Q: The target is a PilZ domain-containing protein from Bacillaceae: MYYKRNESYRFVFHQPVAGKLTRSETYSKVTTDVEVLDVSNQGAKLFCPNTVNLKKHTNIFLSFRLNTALFQAAGVIVWIKKYPRSCELGVHLNTDEEYKESMTRELKQIAKKATKNK

The starting nanobody, numbered sequentially, is: QVQLQESGGGLVQAGGSLRLSCAVSGITFSDISMYWYRQAPGKQRELVAIIYKDGYTRYADSAKGRFTISRDNTKNTVYLQMDNLKPEDTAVYYCNAWLDIDEYWGQGTQVTVSS

This is the structural model for those sequences.
């Protein structure tokens, strides 16, 4: 019997992955530095190294690179964990099959490099 | 308008040190985070170090304990101090910055580490 799992595979990065999180405010777009801590098929966990006033359910646009490939997706903040000088964010991303296929290809390359460097 | 210019690369023997510089113009330097990347021949470009606008730093594992990123906001310059250099550190080193969603790259500086 198959049940739909509520969780996707997470790939946890052990090297910094730089990214940008963009959101709309009234008449402007605001972009914040982030690091991508992990990714799944339709989500990501982000680290924000600066204190910012972000809210759960905010619509966002995430950009980041894996190897030389640029990944971009619209999404929404689903949770925030605040620290004195930083925060962590969980985001749900609107991804298609091309995004997922490219992600799988790039993550395999990253996993191979980690294995060979041991 | 925005310009990033790397310098300080060269040929050095293994175990040696180099300090790379990246001069930044056309942008309010204190408002941006700065990044160092490198690309070895036949390999993909990889992140080496980050210094955020508030001074917080991050390093790739290959750089930890050997490389130090720093910034001087009075000179609009970011530095990468590289100590105990190894042949595998041979690469073109690029500084990188973002202004909002626009990404800017320097033209790179070659670092060659001989055995």
């Amino acid at each position: 019997m198959y049940y739909k799992r509520n969780e996707s595979y997470r790939f946890v990065f052990h090297q910094p992955v730089a990214g940008k999180l963009t959101r709309s405010e009234t008449y402007s777009k605001v972009t914040t530095d982030v690091e991508v801590l992990d990714v799944s098929n339709q989500g990501a966990k982000l680290f924000c190294p600066n204190t910012v006033n972000l809210k759960k359910h905010t619509n966002i646009f995430l950009s980041f690179r894996l190897n030389t490939a640029l990944f971009q997706a619209a999404g929404v903040i689903v949770w925030i964990k605040k620290y004195p000088r930083s925060c962590e964010l969980g985001v749900h991303l609107n991804t298609d099959e091309e995004y997922k296929e490219s992600m799988t290809r790039e993550l395999k390359q990253i996993a191979k490099k980690a294995t060979k460097n041991k | 308008q925005v310009q990033l210019q790397e310098s300080g690369g060269g040929l050095v023997q293994a175990g040696g040190s180099l300090r790379l510089s990246c001069a930044v113009s056309g942008i309010t330097f204190s408002d941006i985070s700065m990044y160092w990347y490198r690309q070895a021949p036949g390999k993909q470009r990889e992140l080496v170090a980050i210094i955020y606008k508030d001074g917080y730093t991050r390093y790739a594992d290959s750089a930890k304990g050997r490389f130090t990123i720093s910034r001087d906001n009075t000179k609009n310059t970011v530095y990468l101090q590289m100590d105990n250099l190894k042949p595998e550190d041979t690469a073109v080193y690029y500084c990188n910055a973002w202004l909002d969603i626009d990404e800017y790259w320097g033209q790179g500086t070659q670092v060659t580490v001989s055995s």

A: Every structure and binding outcome here comes from prediction, and none from measurement.

Q: Is S33->K/Y35->Q/D100->T in the binder an upgrade?

A: No, it is a large predicted downgrade. In the parent sequence, S33 and Y35 of CDR1 hydrogen-bond to target D33, Y35 rests against target A18, and D100 of CDR3 hydrogen-bonds to target T31. The variant has no reliable bound structure, and no single substitution can be blamed.

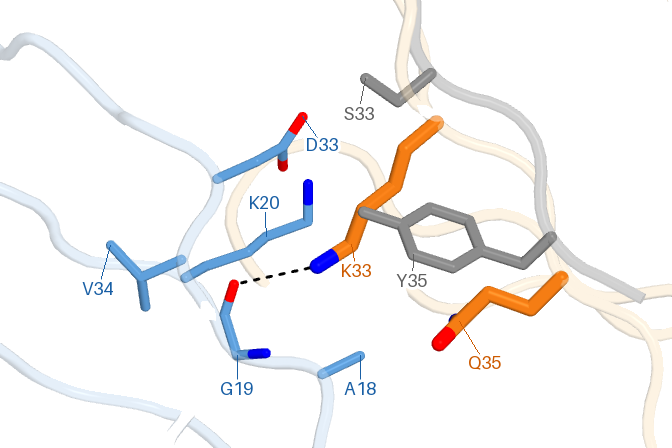
S33->K/Y35->Q near target A18 and D33, with old side chains gray, new ones orange and target residues blue. Here and below, any dashes link polar atoms that lie close in one sampled model; some don't hold up in repeat predictions, and the text doesn't count them.

Q: Is binding lost with R58->S?

A: Yes, predicted binding declines. R58 in CDR2 forms a salt bridge with target E35. Serine cannot pair charges that way, which may be why this design finds no definite placement.

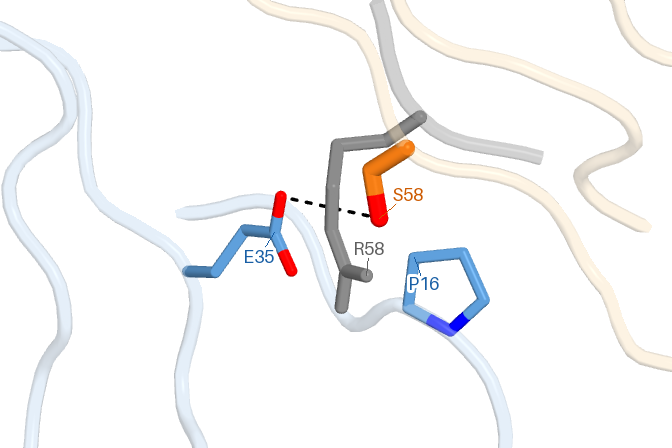
R58->S beside target P16 and E35.

Q: If we swap in Y52->R, does the binder hold on any differently?

A: Yes, its modelled hold is far weaker, with no settled pose. Y52 in CDR2 lies against target D33, E35 and P49 and hydrogen-bonds to that glutamate. Arginine would complement the acids, so the ring's shape seems to matter more than charge.

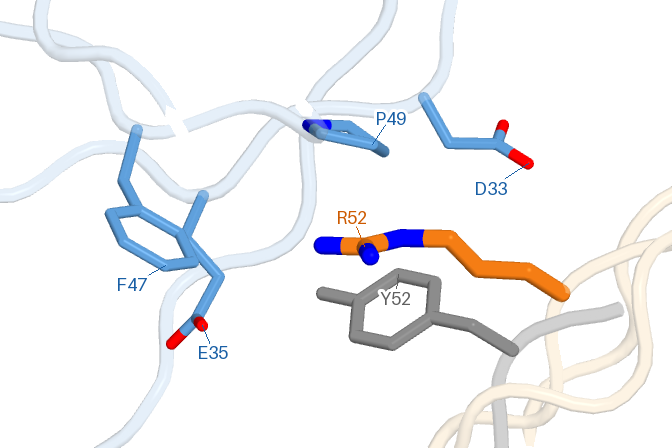
Y52->R among target D33, E35 and P49.

Q: Does D54->Q/R58->S/E103->D bind more tightly or more loosely?

A: Far more tightly in the prediction, and it becomes the parent sequence. In CDR2, Q54 leans on target N50, which aspartate only grazed, and S58 replaces the salt bridge to target E35 with a hydrogen bond. In CDR3, D103 keeps the salt bridge to target R65, which gains hydrogen bonds from binder Y37 and N96. Binder W98 also reaches target A18.

The shorter acid may draw that arginine closer, though no design isolates this. Since R58->S alone hurts, its effect is either outweighed or altered by its companions.

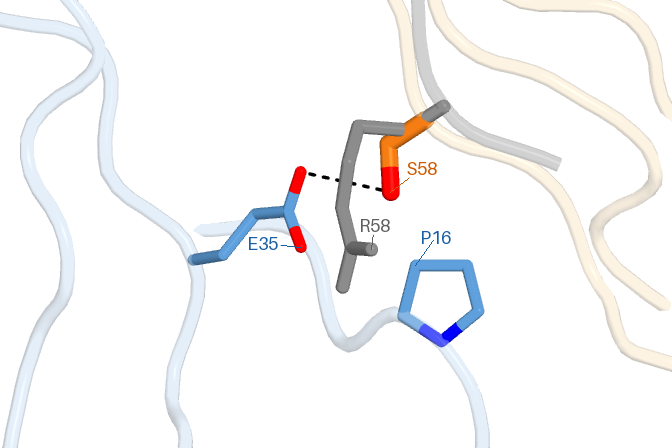
R58->S, one of the three substitutions, near target P16 and E35.

Q: Is binding preserved with W98->I?

A: No, it is predicted to fall sharply. W98 in CDR3 spreads across target A18, G19, K20, S63, R65 and L70, with a backbone hydrogen bond to the lysine. Isoleucine yields no dependable pose, probably because it covers too little of this strand surface.

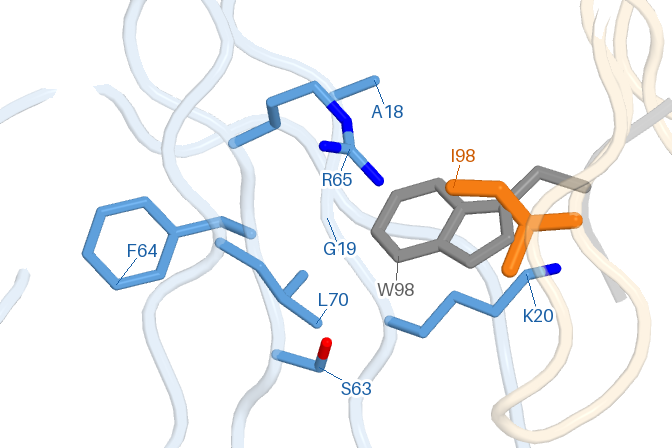
W98->I over target A18, G19, K20 and R65.

Q: Is Q54->S/Y56->R/D103->E an upgrade?

A: No, it is a steep computed downgrade with an uncertain pose. It alters Q54's contact with target N50, removes the Y56 ring from target F47 and P49, and lengthens the acid facing target R65. Arginine may suit the nonpolar patch poorly, but the effects cannot be separated.

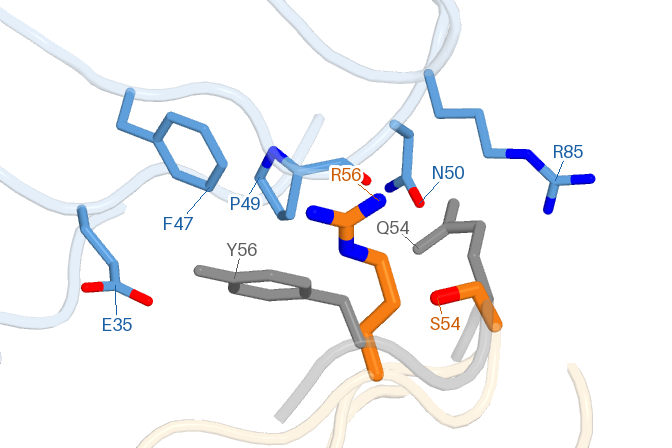
Q54->S/Y56->R near target F47, P49 and N50.

Q: Is binding lost with Y52->R/Y56->S/W98->F?

A: Yes, expected binding drops greatly, and no clear complex emerges. Both CDR2 rings around target P49 disappear, and the ring over target A18 to K20 shrinks. Y52->R is damaging alone, so this says little about the other two.

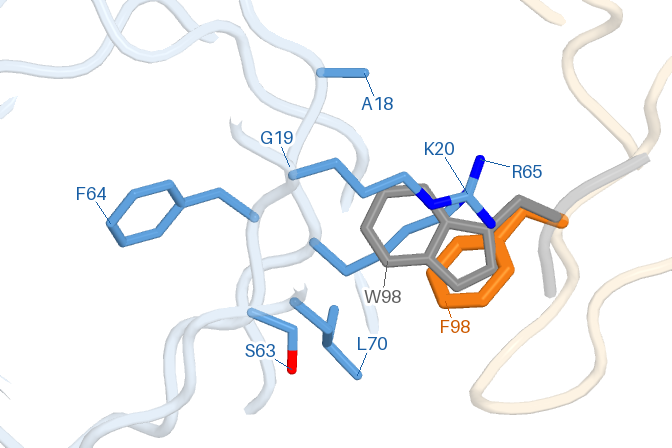
W98->F laid onto the parent's pose near target A18, K20 and R65.

Q: With I50->L/Y52->N/S58->K, does the hold change?

A: Yes, the binder is predicted to lose much of its hold and cannot be placed reliably. All three original CDR2 residues touch target E35, with Y52 and S58 hydrogen-bonding to it. A new positive charge apparently cannot make up for disturbing that fit.

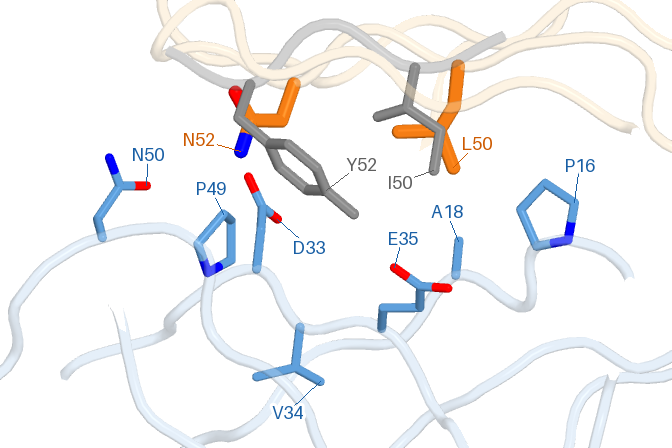
I50->L/Y52->N near target D33, E35 and P49.

Q: Is Y52->L/Y56->M/D103->L tighter or looser than the parent sequence?

A: Much looser by prediction, with no trustworthy pose. Aliphatic chains replace the rings flanking target P49, and leucine cannot form the salt bridge to target R65. Hydrophobicity alone seems a poor substitute for those contacts.

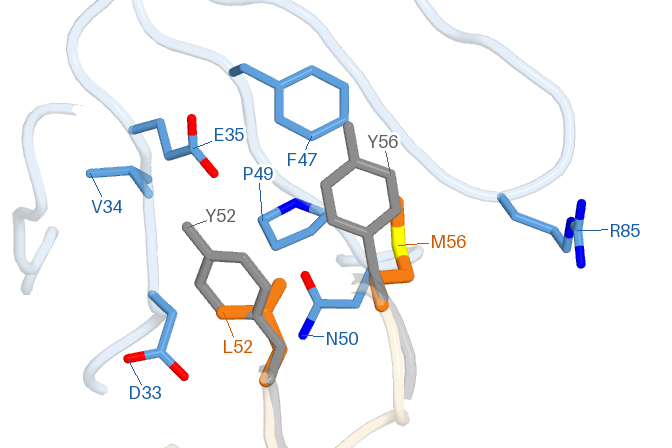
Y52->L/Y56->M overlaid on the parent's pose beside target E35, F47 and P49.

Q: Is binding preserved with D100->V?

A: It is preserved and improved in the model, so V100 is carried forward. In the parent, D100 only brushes target T22 and T31, whereas valine sits against target K20, plausibly along its hydrocarbon stem. The gain comes despite lost contacts from binder Q44, I50 and W98 to target N67, E35 and L70, respectively.

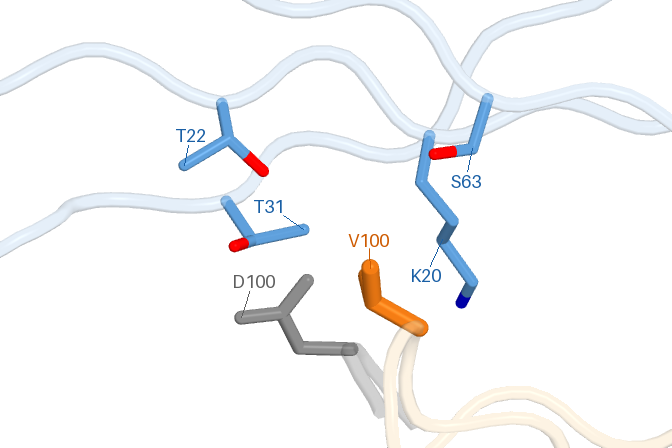
D100->V near target K20, T22 and T31.

Q: Is Y35->D an upgrade?

A: No, it is a major predicted downgrade that leaves the pose unresolved. Y35 now touches target A18 and hydrogen-bonds to target K20. Aspartate probably falls short of both, and brings a like charge near target D33.

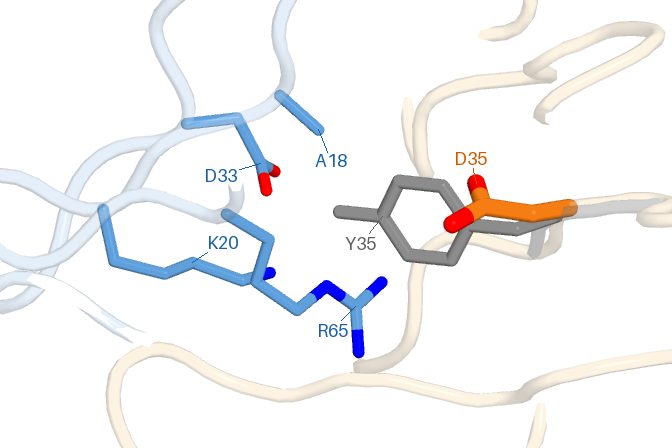
Y35->D placed on the parent's pose near target A18, K20 and D33.

Q: Is binding lost with Y52->F?

A: No, predicted binding is gained, and this becomes the parent sequence. The ring stays against target D33 and P49 and adds target V34, while giving up its contact and hydrogen bond with target E35. Binder Y56 now hydrogen-bonds to that glutamate, and binder I50 meets target A18 and E35, though Y35 loses its bond to target K20. The ring, rather than the hydroxyl, appears to be what position 52 needs.

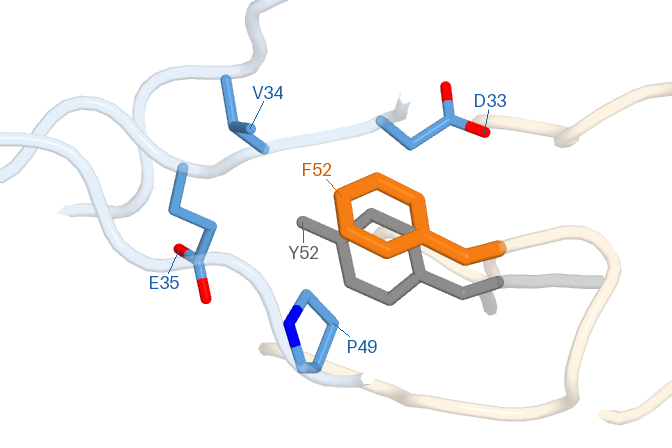
Y52->F among target D33, V34, E35 and P49.

Q: If we swap in S58->M, does the binder hold on differently?

A: Yes, its computed hold is far weaker. Methionine lies against target P16 and E35 but gives up serine's hydrogen bond to the latter. Binder I50 and Y56 also stop pressing on that glutamate, although Q54 gains contact with target N50. A bulky nonpolar group may crowd the acid while depriving it of a polar partner.

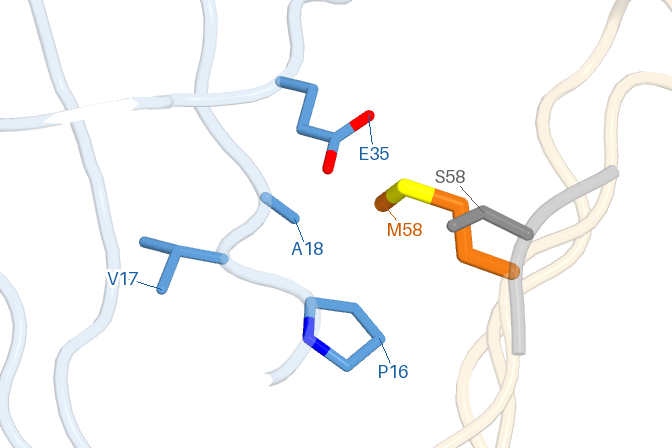
S58->M beside target P16 and E35.

Q: Does W98->Q bind more tightly or more loosely?

A: Far more loosely, as modelled, with no convincing pose. Tryptophan spans target A18 to K20 and S63 to R65, and a narrow polar side chain presumably cannot bridge both strands.

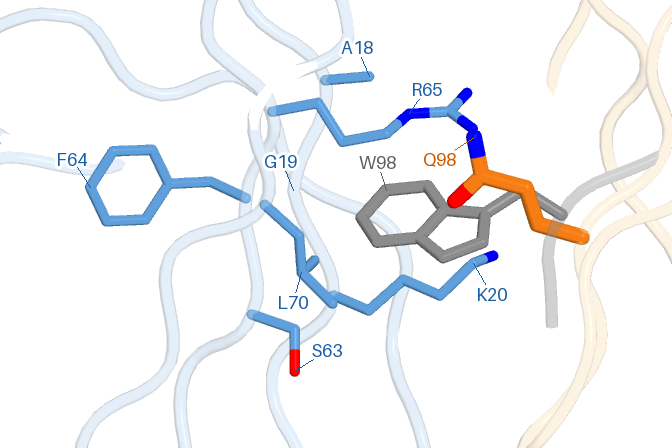
W98->Q superimposed on the parent's pose near target K20, S63 and R65.

Q: Is binding preserved with Y56->S/W98->F/V100->E?

A: No, it is expected to be greatly reduced, and the placement is uncertain. The design removes the tyrosine touching target E35, F47 and P49, shrinks the ring at 98, and puts an acid where valine meets target K20. Any of these could contribute.

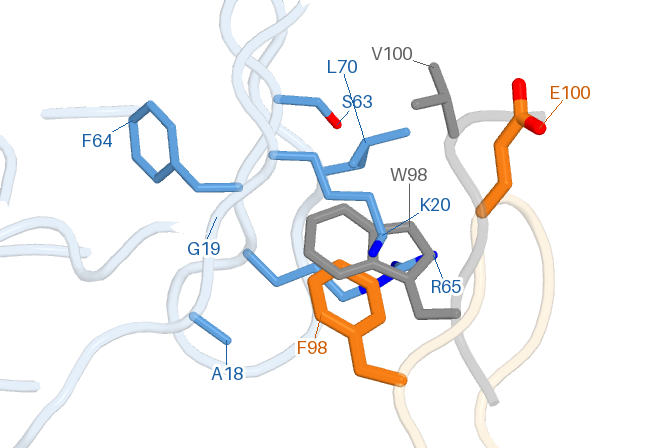
W98->F/V100->E near target K20, S63 and R65.

Q: Is Q54->S/S58->F/W98->F an upgrade?

A: No, it is a large predicted downgrade without a well-defined complex. Q54 hardly reaches target N50, so the likelier causes are losing S58's hydrogen bond to target E35 and covering less of the strands beneath W98.

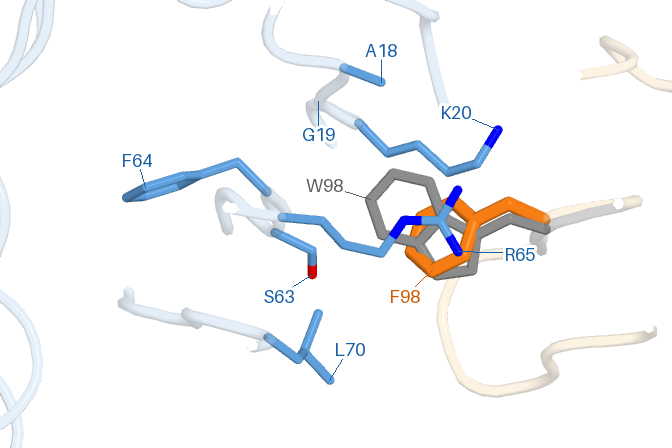
W98->F set on the parent's pose over target A18, K20 and S63.

Q: Is binding lost with Q54->S alone?

A: No, predicted binding is about the same, and the parent sequence keeps Q54. Glutamine only skims target N50, and serine makes no lasting contact. Binder I50 slips off target E35 at no evident cost.

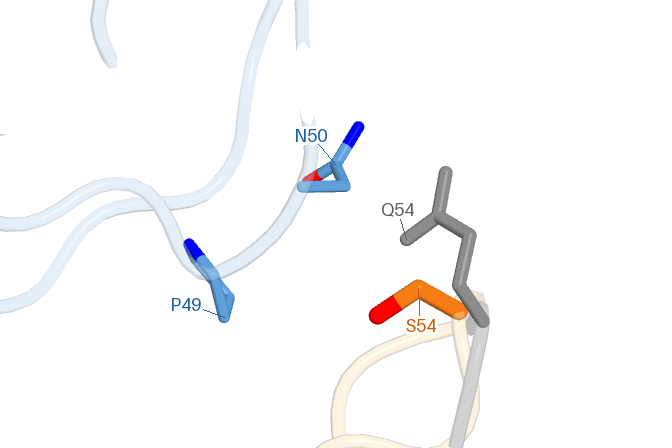
Q54->S near target P49 and N50.

Q: With W98->E/V100->T/D103->W, does the hold change?

A: Yes, the modelled hold weakens greatly, with no reliable pose. The broad ring at 98, the valine on target K20 and the salt bridge to target R65 all go together. A tryptophan at 103 apparently cannot compensate.

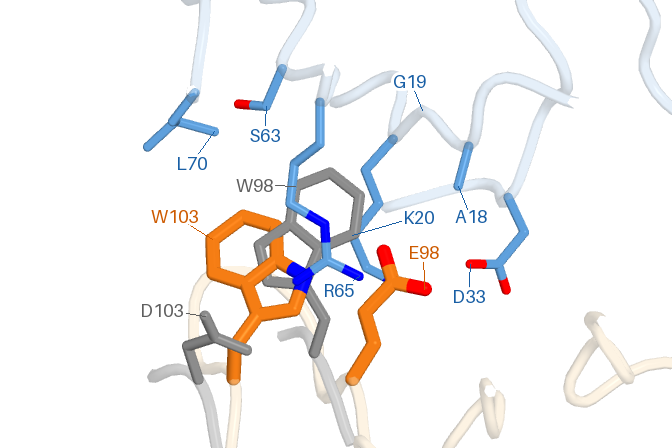
W98->E/D103->W laid onto the parent's pose near target K20 and R65.

Q: Which design is best overall?

A: The one carrying Y52->F/D54->Q/R58->S/D100->V/E103->D. It has a confidently modelled interface and is predicted to bind far better than the start: QVQLQESGGGLVQAGGSLRLSCAVSGITFSDISMYWYRQAPGKQRELVAIIFKQGYTSYADSAKGRFTISRDNTKNTVYLQMDNLKPEDTAVYYCNAWLVIDDYWGQGTQVTVSS

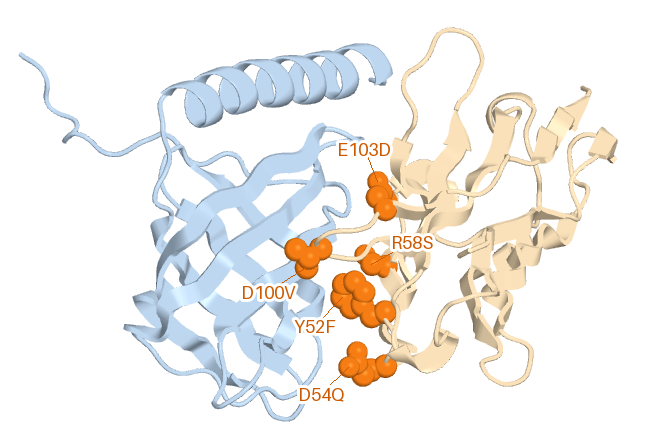
The final complex, with the target pale blue, the binder pale orange and substituted side chains as orange spheres.

Q: What does this target want from a binder?

A: The predictions favor aromatic rings on its exposed strands and neighboring loop: tryptophan at 98 across target A18 to K20 and S63 to R65, phenylalanine at 52 against target D33, V34 and P49, and tyrosine at 35 on target A18. Binder Y56 covers target F47 and P49, though it is never changed alone. At 100, beside target K20, valine is favored over aspartate.

The favored polar contacts center on two target residues. Target E35 takes hydrogen bonds from binder Y56 and a small S58, although that serine succeeds only alongside other substitutions. Target R65 pairs with binder D103, supported by Y37 and N96. Binder position 54 accepts glutamine or serine.

The predictions disfavor non-aromatic replacements at 35, 52 and 98, bulky nonpolar residues at 58, and trading a well-fitted ring for a positive charge simply because the nearby target surface is acidic.